The target is immunity protein 50 of a Pseudomonas polymorphic toxin system: MQKDKRVTSVGVGDVQMFLAIPGGESFTVSIRGREFLEHNGEYFNFKFFQYLGRNEFYIGSSFRKNLPLDEPHNLGAPGTAAHVQLELDGIDNSRSAKGFVCLERGGDYPKGVIYCAEEKAFSLIAMFDFKSS

The starting design is a 75-residue helical minibinder: MIFEALEELLRRLERSPGESRDRRREISSEIVLEVNRIIAPFVFTHDITDEEMEEIADVLLEFARNVRLARERRR

The site consists mostly of the target's strands. It offers hydrophobic side chains such as F18, F100, Y115, I125 and M127, along with polar and charged ones and a loop carrying P72. The binder lays its second and third helices across this surface. All structures and binding effects here are predictions, and however plausible, none has been measured.

Each design is made from the best design so far and compared with it. Substitutions carry forward only where noted.

## Design 1: positions 40 and 56

We begin with A to I at position 40 and I to M at position 56. In helix 2, A40 grazes target A20 and S123; in helix 3, I56 rests on target Y115.

The ranking is essentially unchanged. I40 only brushes target Y115, M56 settles on target F100, and binder N36 stops packing against target S123. The design appears to trade one contact for another.

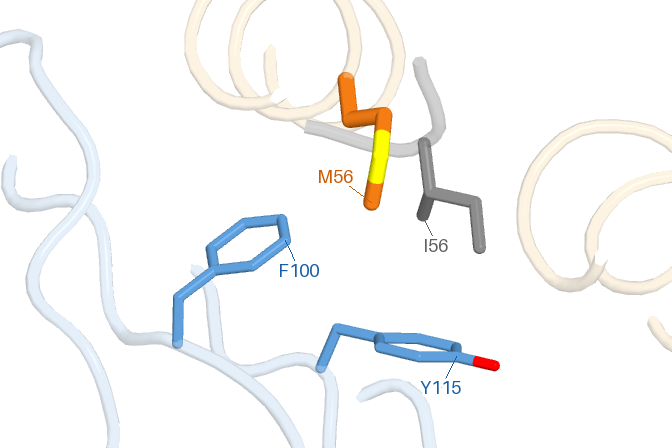
I to M at position 56, with the old side chain gray, the new one orange, and target F100 and Y115 blue. In every panel, a dashed line is a polar contact in that particular model; the description keeps to bonds found in a majority of the models.

## Design 2: positions 56 and 71

Next come I to Y at position 56, which lies against target Y115, and R to Q at position 71, which has no consistent partner.

This design ranks far lower and cannot be placed reliably on the target. A rigid tyrosine may not fit where isoleucine and flexible methionine do, though either substitution could be responsible.

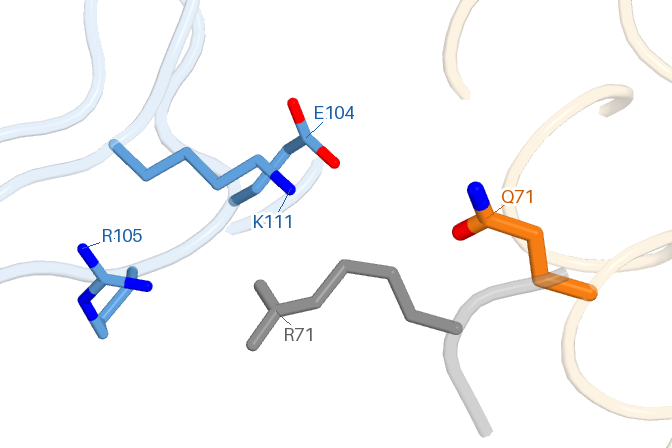
R to Q at position 71, overlaid on the earlier pose, with target E104, R105 and K111.

## Design 3: positions 32 and 53

V to G at position 32 removes a side chain touching target F18, I125 and M127. M to K at position 53 replaces one touching target K98, G99, F100 and Y115.

The pair is predicted to boost binding greatly, and both carry forward. K53 lies along target P72 and F100 and hydrogen bonds to target N74, a good use of lysine's hydrocarbon stem and polar tip. G32 makes little contact, but binder S29 now reaches target T28 and binder L33 reaches target S26. Removing valine may let helix 2 sit closer, although the two effects cannot be separated.

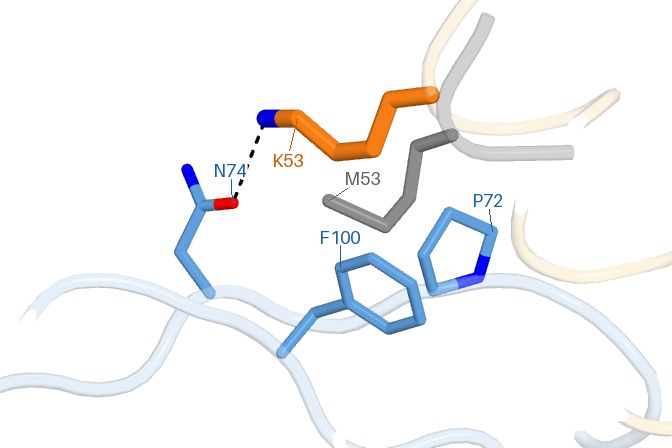
M to K at position 53, the old binder overlaid on the new pose, with target P72, N74 and F100.

## Design 4: positions 33 and 71

This design combines L to H at position 33 with R to K at position 71. L33 touches target F18 and S26, and R71 now hydrogen bonds to target Q16.

The prediction comes out level. H33 keeps leucine's partners and adds target F27, while both it and binder S29 hydrogen bond to target T28. K71 retains the bond to target Q16 and forms a salt bridge with target D14. These extra contacts bring no evident gain, perhaps because polar groups must shed water to make them.

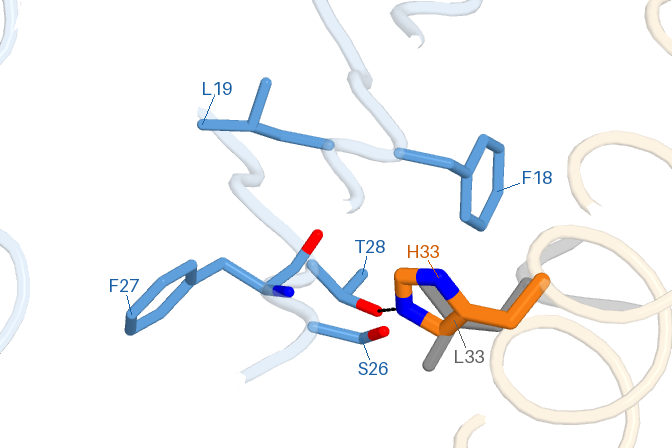
L to H at position 33, with target F18, S26, F27 and T28.

## Design 5: positions 68 and 71

R to S at position 68 removes a positive charge near target K111, itself positive. It comes with R to K at position 71, the partner of target Q16.

Together they are expected to hurt binding. Neither new residue holds a lasting contact, and binder L61 loses target E104, though binder L60 gains target V113. Serine may be too short to reach the target, offsetting any relief from repulsion.

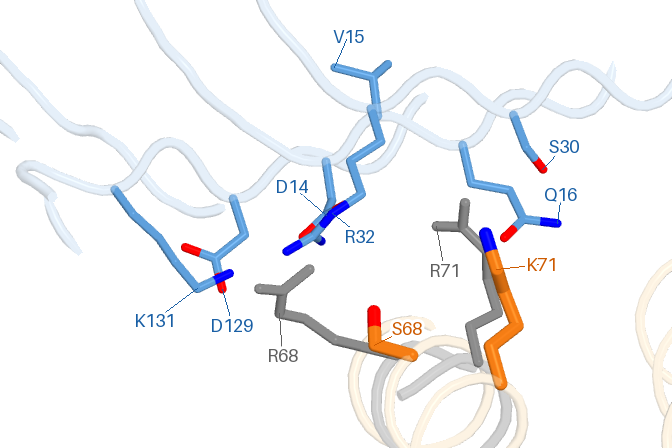
R to S at position 68 and R to K at position 71, with target D14, Q16 and D129.

## Design 6: positions 25 and 64

Here the substitutions are R to E at position 25, which has no regular partner, and A to G at position 64, which sits on target M127.

The design comes out behind in the prediction. E25 stays unengaged and G64 scarcely reaches target M127, while neighboring residues gain contacts. Glycine probably costs both a useful methyl group and some helix stability.

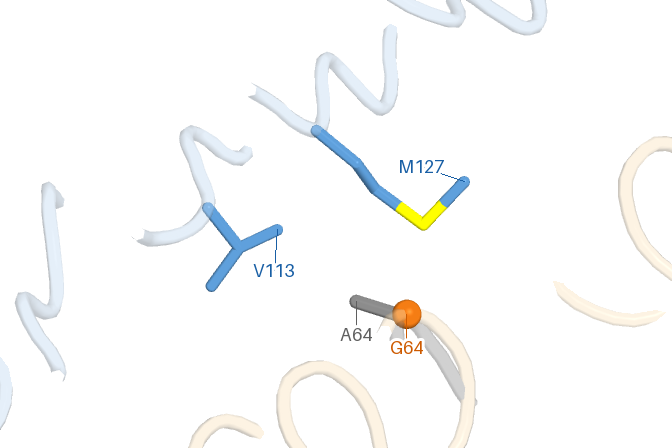
A to G at position 64, with target V113 and M127.

## Design 7: positions 54 and 63

E to L at position 54 is paired with F to Y at position 63. E54 leans on target P72, and F63 on target F18 and M127.

The pair is predicted to destabilize the complex severely. L54 shifts to target D70, and Y63 keeps the same partners. Binder S29, A57 and L60 lose their contacts with target T28, P72 and F100, respectively. A hydroxyl in a hydrophobic patch could unsettle the fit, but so could the shift at position 54.

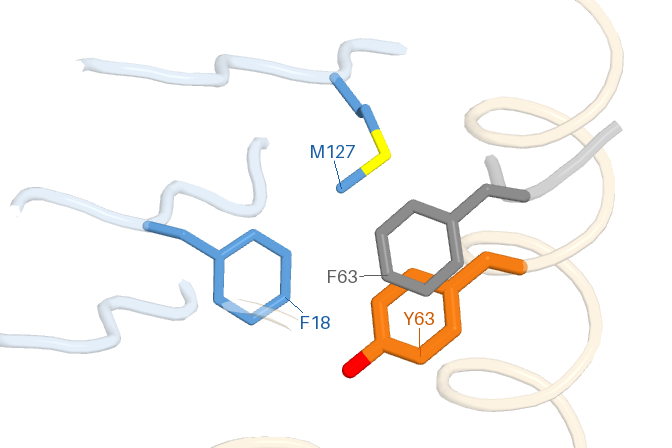
F to Y at position 63, with target F18 and M127.

## Design 8: positions 44 and 63

Two aromatic residues change: F to I at position 44, beside target A117, E118 and E119, and F to H at position 63, beside target F18 and M127.

The result ranks much lower, with no dependable binding arrangement. Both more polar rings at position 63 have now accompanied large losses, suggesting a preference for phenylalanine, though neither was tested alone.

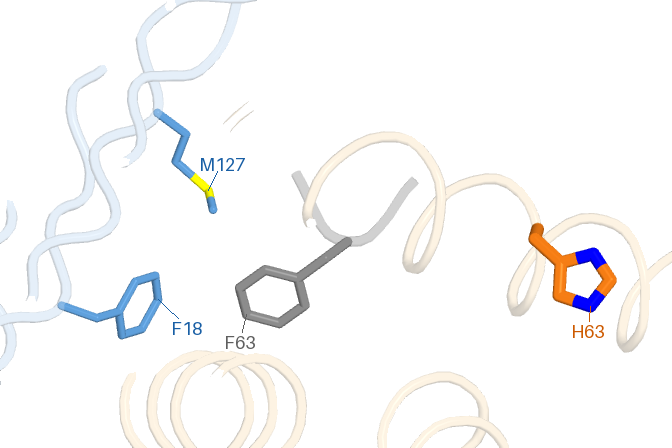
F to H at position 63, overlaid on the earlier pose, with target F18 and M127.

## Design 9: positions 29 and 68

S to H at position 29 enlarges a residue touching target T28. R to L at position 68 removes the charge near target K111.

Predicted binding hardly moves. H29 keeps target T28 and hydrogen bonds to target Q16, while L68 meets target D14 and F128. Unlike serine, leucine finds new packing here, which may make up for losing arginine.

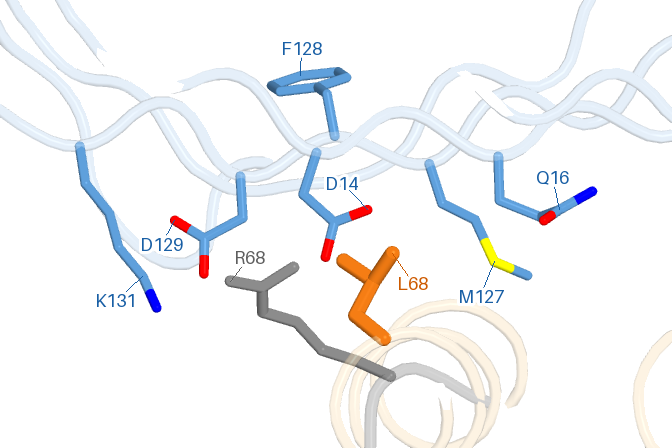
R to L at position 68, with target D14, M127 and F128.

## Design 10: positions 29 and 39

This design makes S to A at position 29 and I to E at position 39. The original residues contact target T28 and Y115, respectively.

It falls far behind in the prediction, and its position on the target is uncertain. The likelier cause is glutamate, which puts a charge where a hydrophobic side chain covered an aromatic ring. Alanine may contribute too.

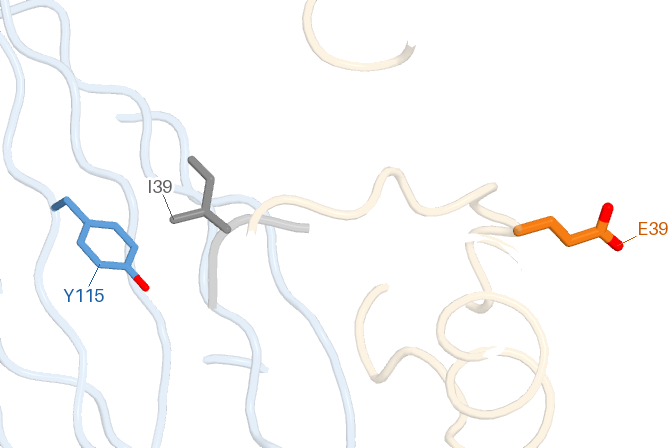
I to E at position 39, overlaid on the earlier pose, with target Y115.

## Design 11: positions 33 and 57

L to N at position 33 accompanies A to L at position 57. L33 touches target F18 and S26; A57 nestles among target P72, F100 and C102.

These substitutions are predicted to diminish binding. N33 loses target F18, and binder S29 leaves target T28. L57 keeps alanine's partners and adds target E71. Lost packing along helix 2, crowding at position 57, or both could explain the drop.

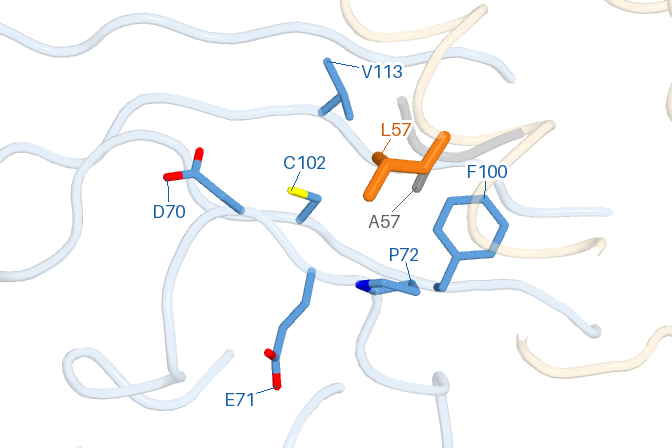
A to L at position 57, with target E71, P72, F100 and C102.

## Design 12: positions 32 and 68

G to P at position 32 alters a residue that skims target F18 and I125. R to M at position 68 replaces the neighbor of target K111.

The combination is expected to hurt binding badly. P32 touches target F18, and M68 reaches target D14, M127 and F128, but binder F63 loses target F18 and binder S29 loses target T28. Because leucine was tolerated at position 68, suspicion falls on proline, which lacks the backbone hydrogen a regular helix needs.

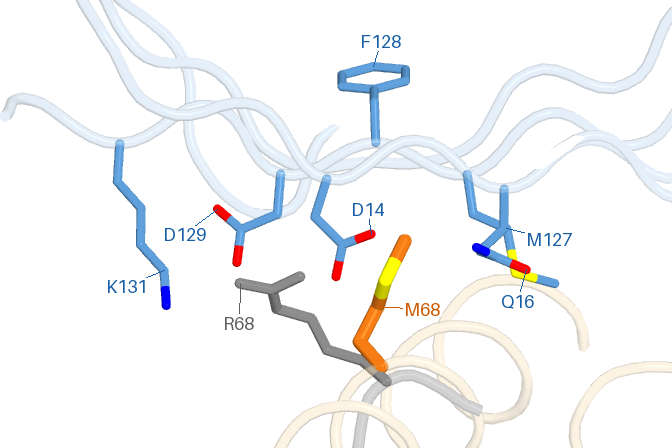
R to M at position 68, with target D14, M127 and F128.

## Design 13: positions 33 and 40

L to H at position 33 returns, now with A to T at position 40. L33 contacts target F18 and S26, while A40 only just reaches target Y115 and S123.

This design ranks higher and becomes the best design so far. H33 packs against target F18, S26 and F27, hydrogen bonding to the target's T28 and F27 backbone. T40 hydrogen bonds to target Y115 and rests on target S123. Binder S29 also bonds to target T28, and binder V43 meets target Y115. Since histidine brought no gain in design 4, threonine or the combination probably makes the difference.

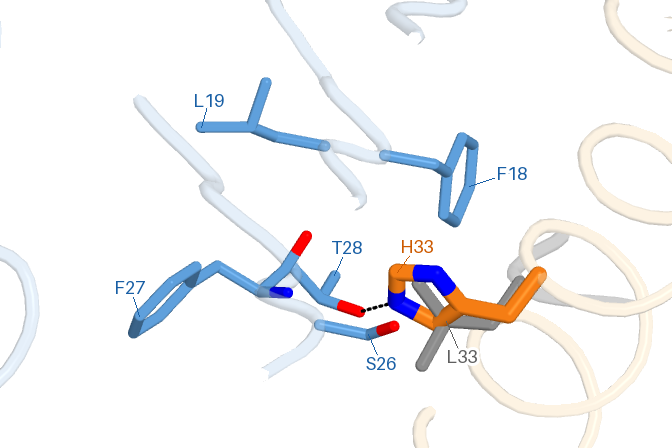
L to H at position 33, alongside target F18, S26, F27 and T28.

## Design 14: positions 28 and 74

The substitutions are S to I at position 28, which lightly brushes target F18, and R to P at position 74, an unengaged residue in the binder's tail.

They are predicted to stabilize the complex, and both are kept. I28 now packs against target F18, while P74 finds no partner. Better hydrophobic coverage of that ring is the more plausible reason.

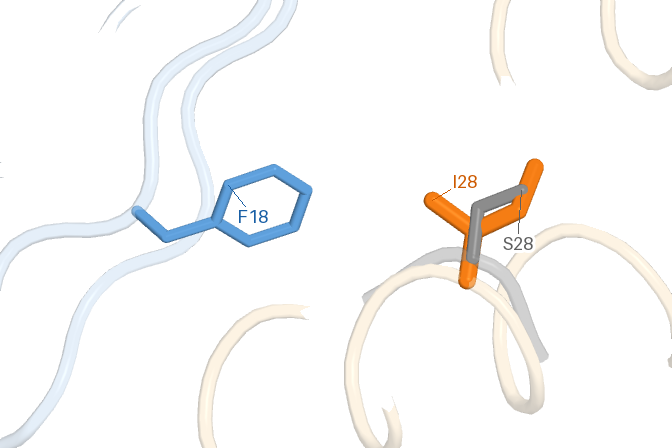
S to I at position 28, with target F18.

## Design 15: positions 25 and 54

R to L at position 25 changes a residue without a stable contact. E to S at position 54 shortens one resting on target P72.

The ranking holds about steady. L25 remains free and S54 only grazes target P72, suggesting that glutamate's contact there contributes little.

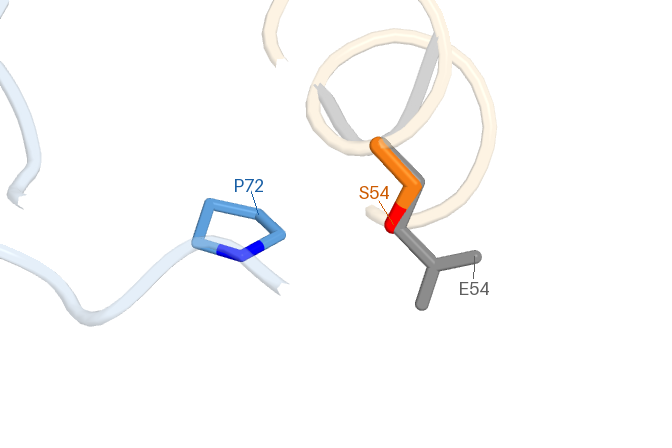
E to S at position 54, with target P72.

## Design 16: positions 16 and 71

S to A at position 16, outside the interface in helix 1, joins R to K at position 71. R71 now forms a salt bridge with target D14, close to the positive target R32.

No clear change in binding is predicted. A16 stays uninvolved. K71 keeps the salt bridge and hydrogen bonds to target Q16 and S30, so either positive residue seems to serve.

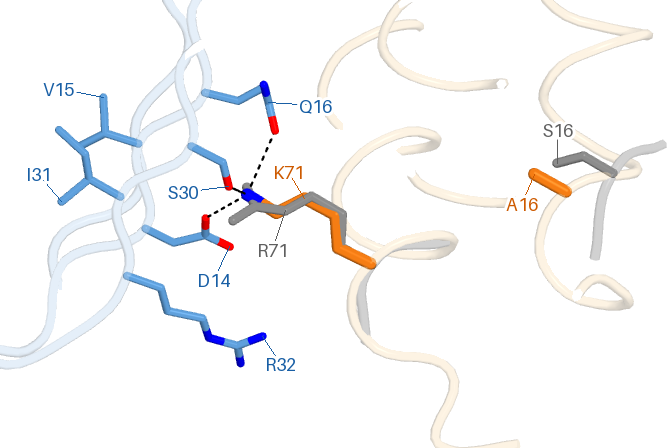
R to K at position 71 and S to A at position 16, with target D14, Q16, S30 and R32.

## Design 17: positions 64 and 71

A to S at position 64, against target M127, is combined with R to K at position 71, the partner of target D14.

Again the design ranks about the same. S64 preserves the packing that glycine weakened, and K71 engages target D14, Q16 and S30. Binder R68 loses contacts with target K111 and G112, but binder R65 takes over its salt bridge to target E104, possibly balancing the loss.

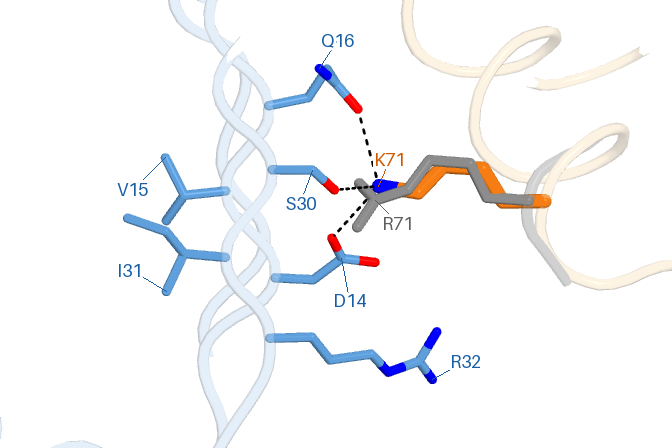
R to K at position 71, with target D14, Q16, S30 and R32.

## What this target wants

The best overall is design 14, which ranks far higher than the start and carries I28, G32, H33, T40, K53 and P74: MIFEALEELLRRLERSPGESRDRRREIISEIGHEVNRIITPFVFTHDITDEEKEEIADVLLEFARNVRLARERPR

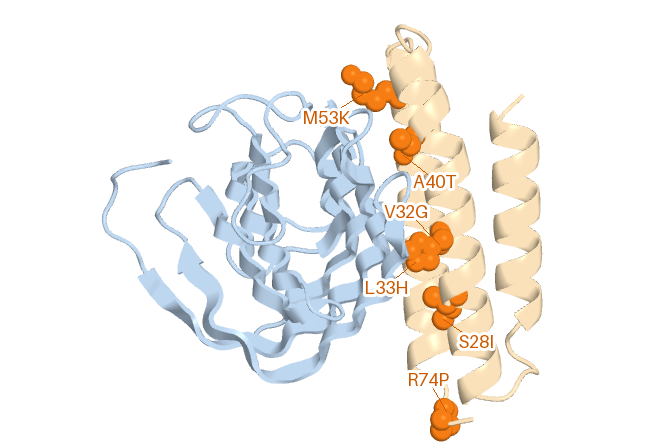
The final complex, with the target pale blue, the binder pale orange, and side chains that differ from the start as orange spheres.

The predictions favor a hydrophobic center in this confidently modelled interface. Binder I28 and F63 cover target F18, binder I39 covers target Y115, and binder V35 and L60 meet target I125. Binder I56, A57 and L60 lie on target F100, and binder F63, A64 and V67 on target M127. Small residues appear to suit the close approaches: glycine at binder position 32, alanine at 57, and alanine or serine at 64.

Around that center, they favor polar side chains with definite partners: binder S29 and H33 with target T28, binder N36 with target S123 and the F18 backbone, binder T40 with target Y115, and binder K53 with target N74. Arginine or lysine at position 71 suits target D14, though extra hydrogen bonds alone do not ensure a higher rank.

The predictions argue against proline at binder position 32, a negative charge at 39, bulky residues such as tyrosine at 56 or leucine at 57, more polar rings at 63, glycine at 64 and serine at 68. Each came with a second substitution, so these individual preferences remain inferences.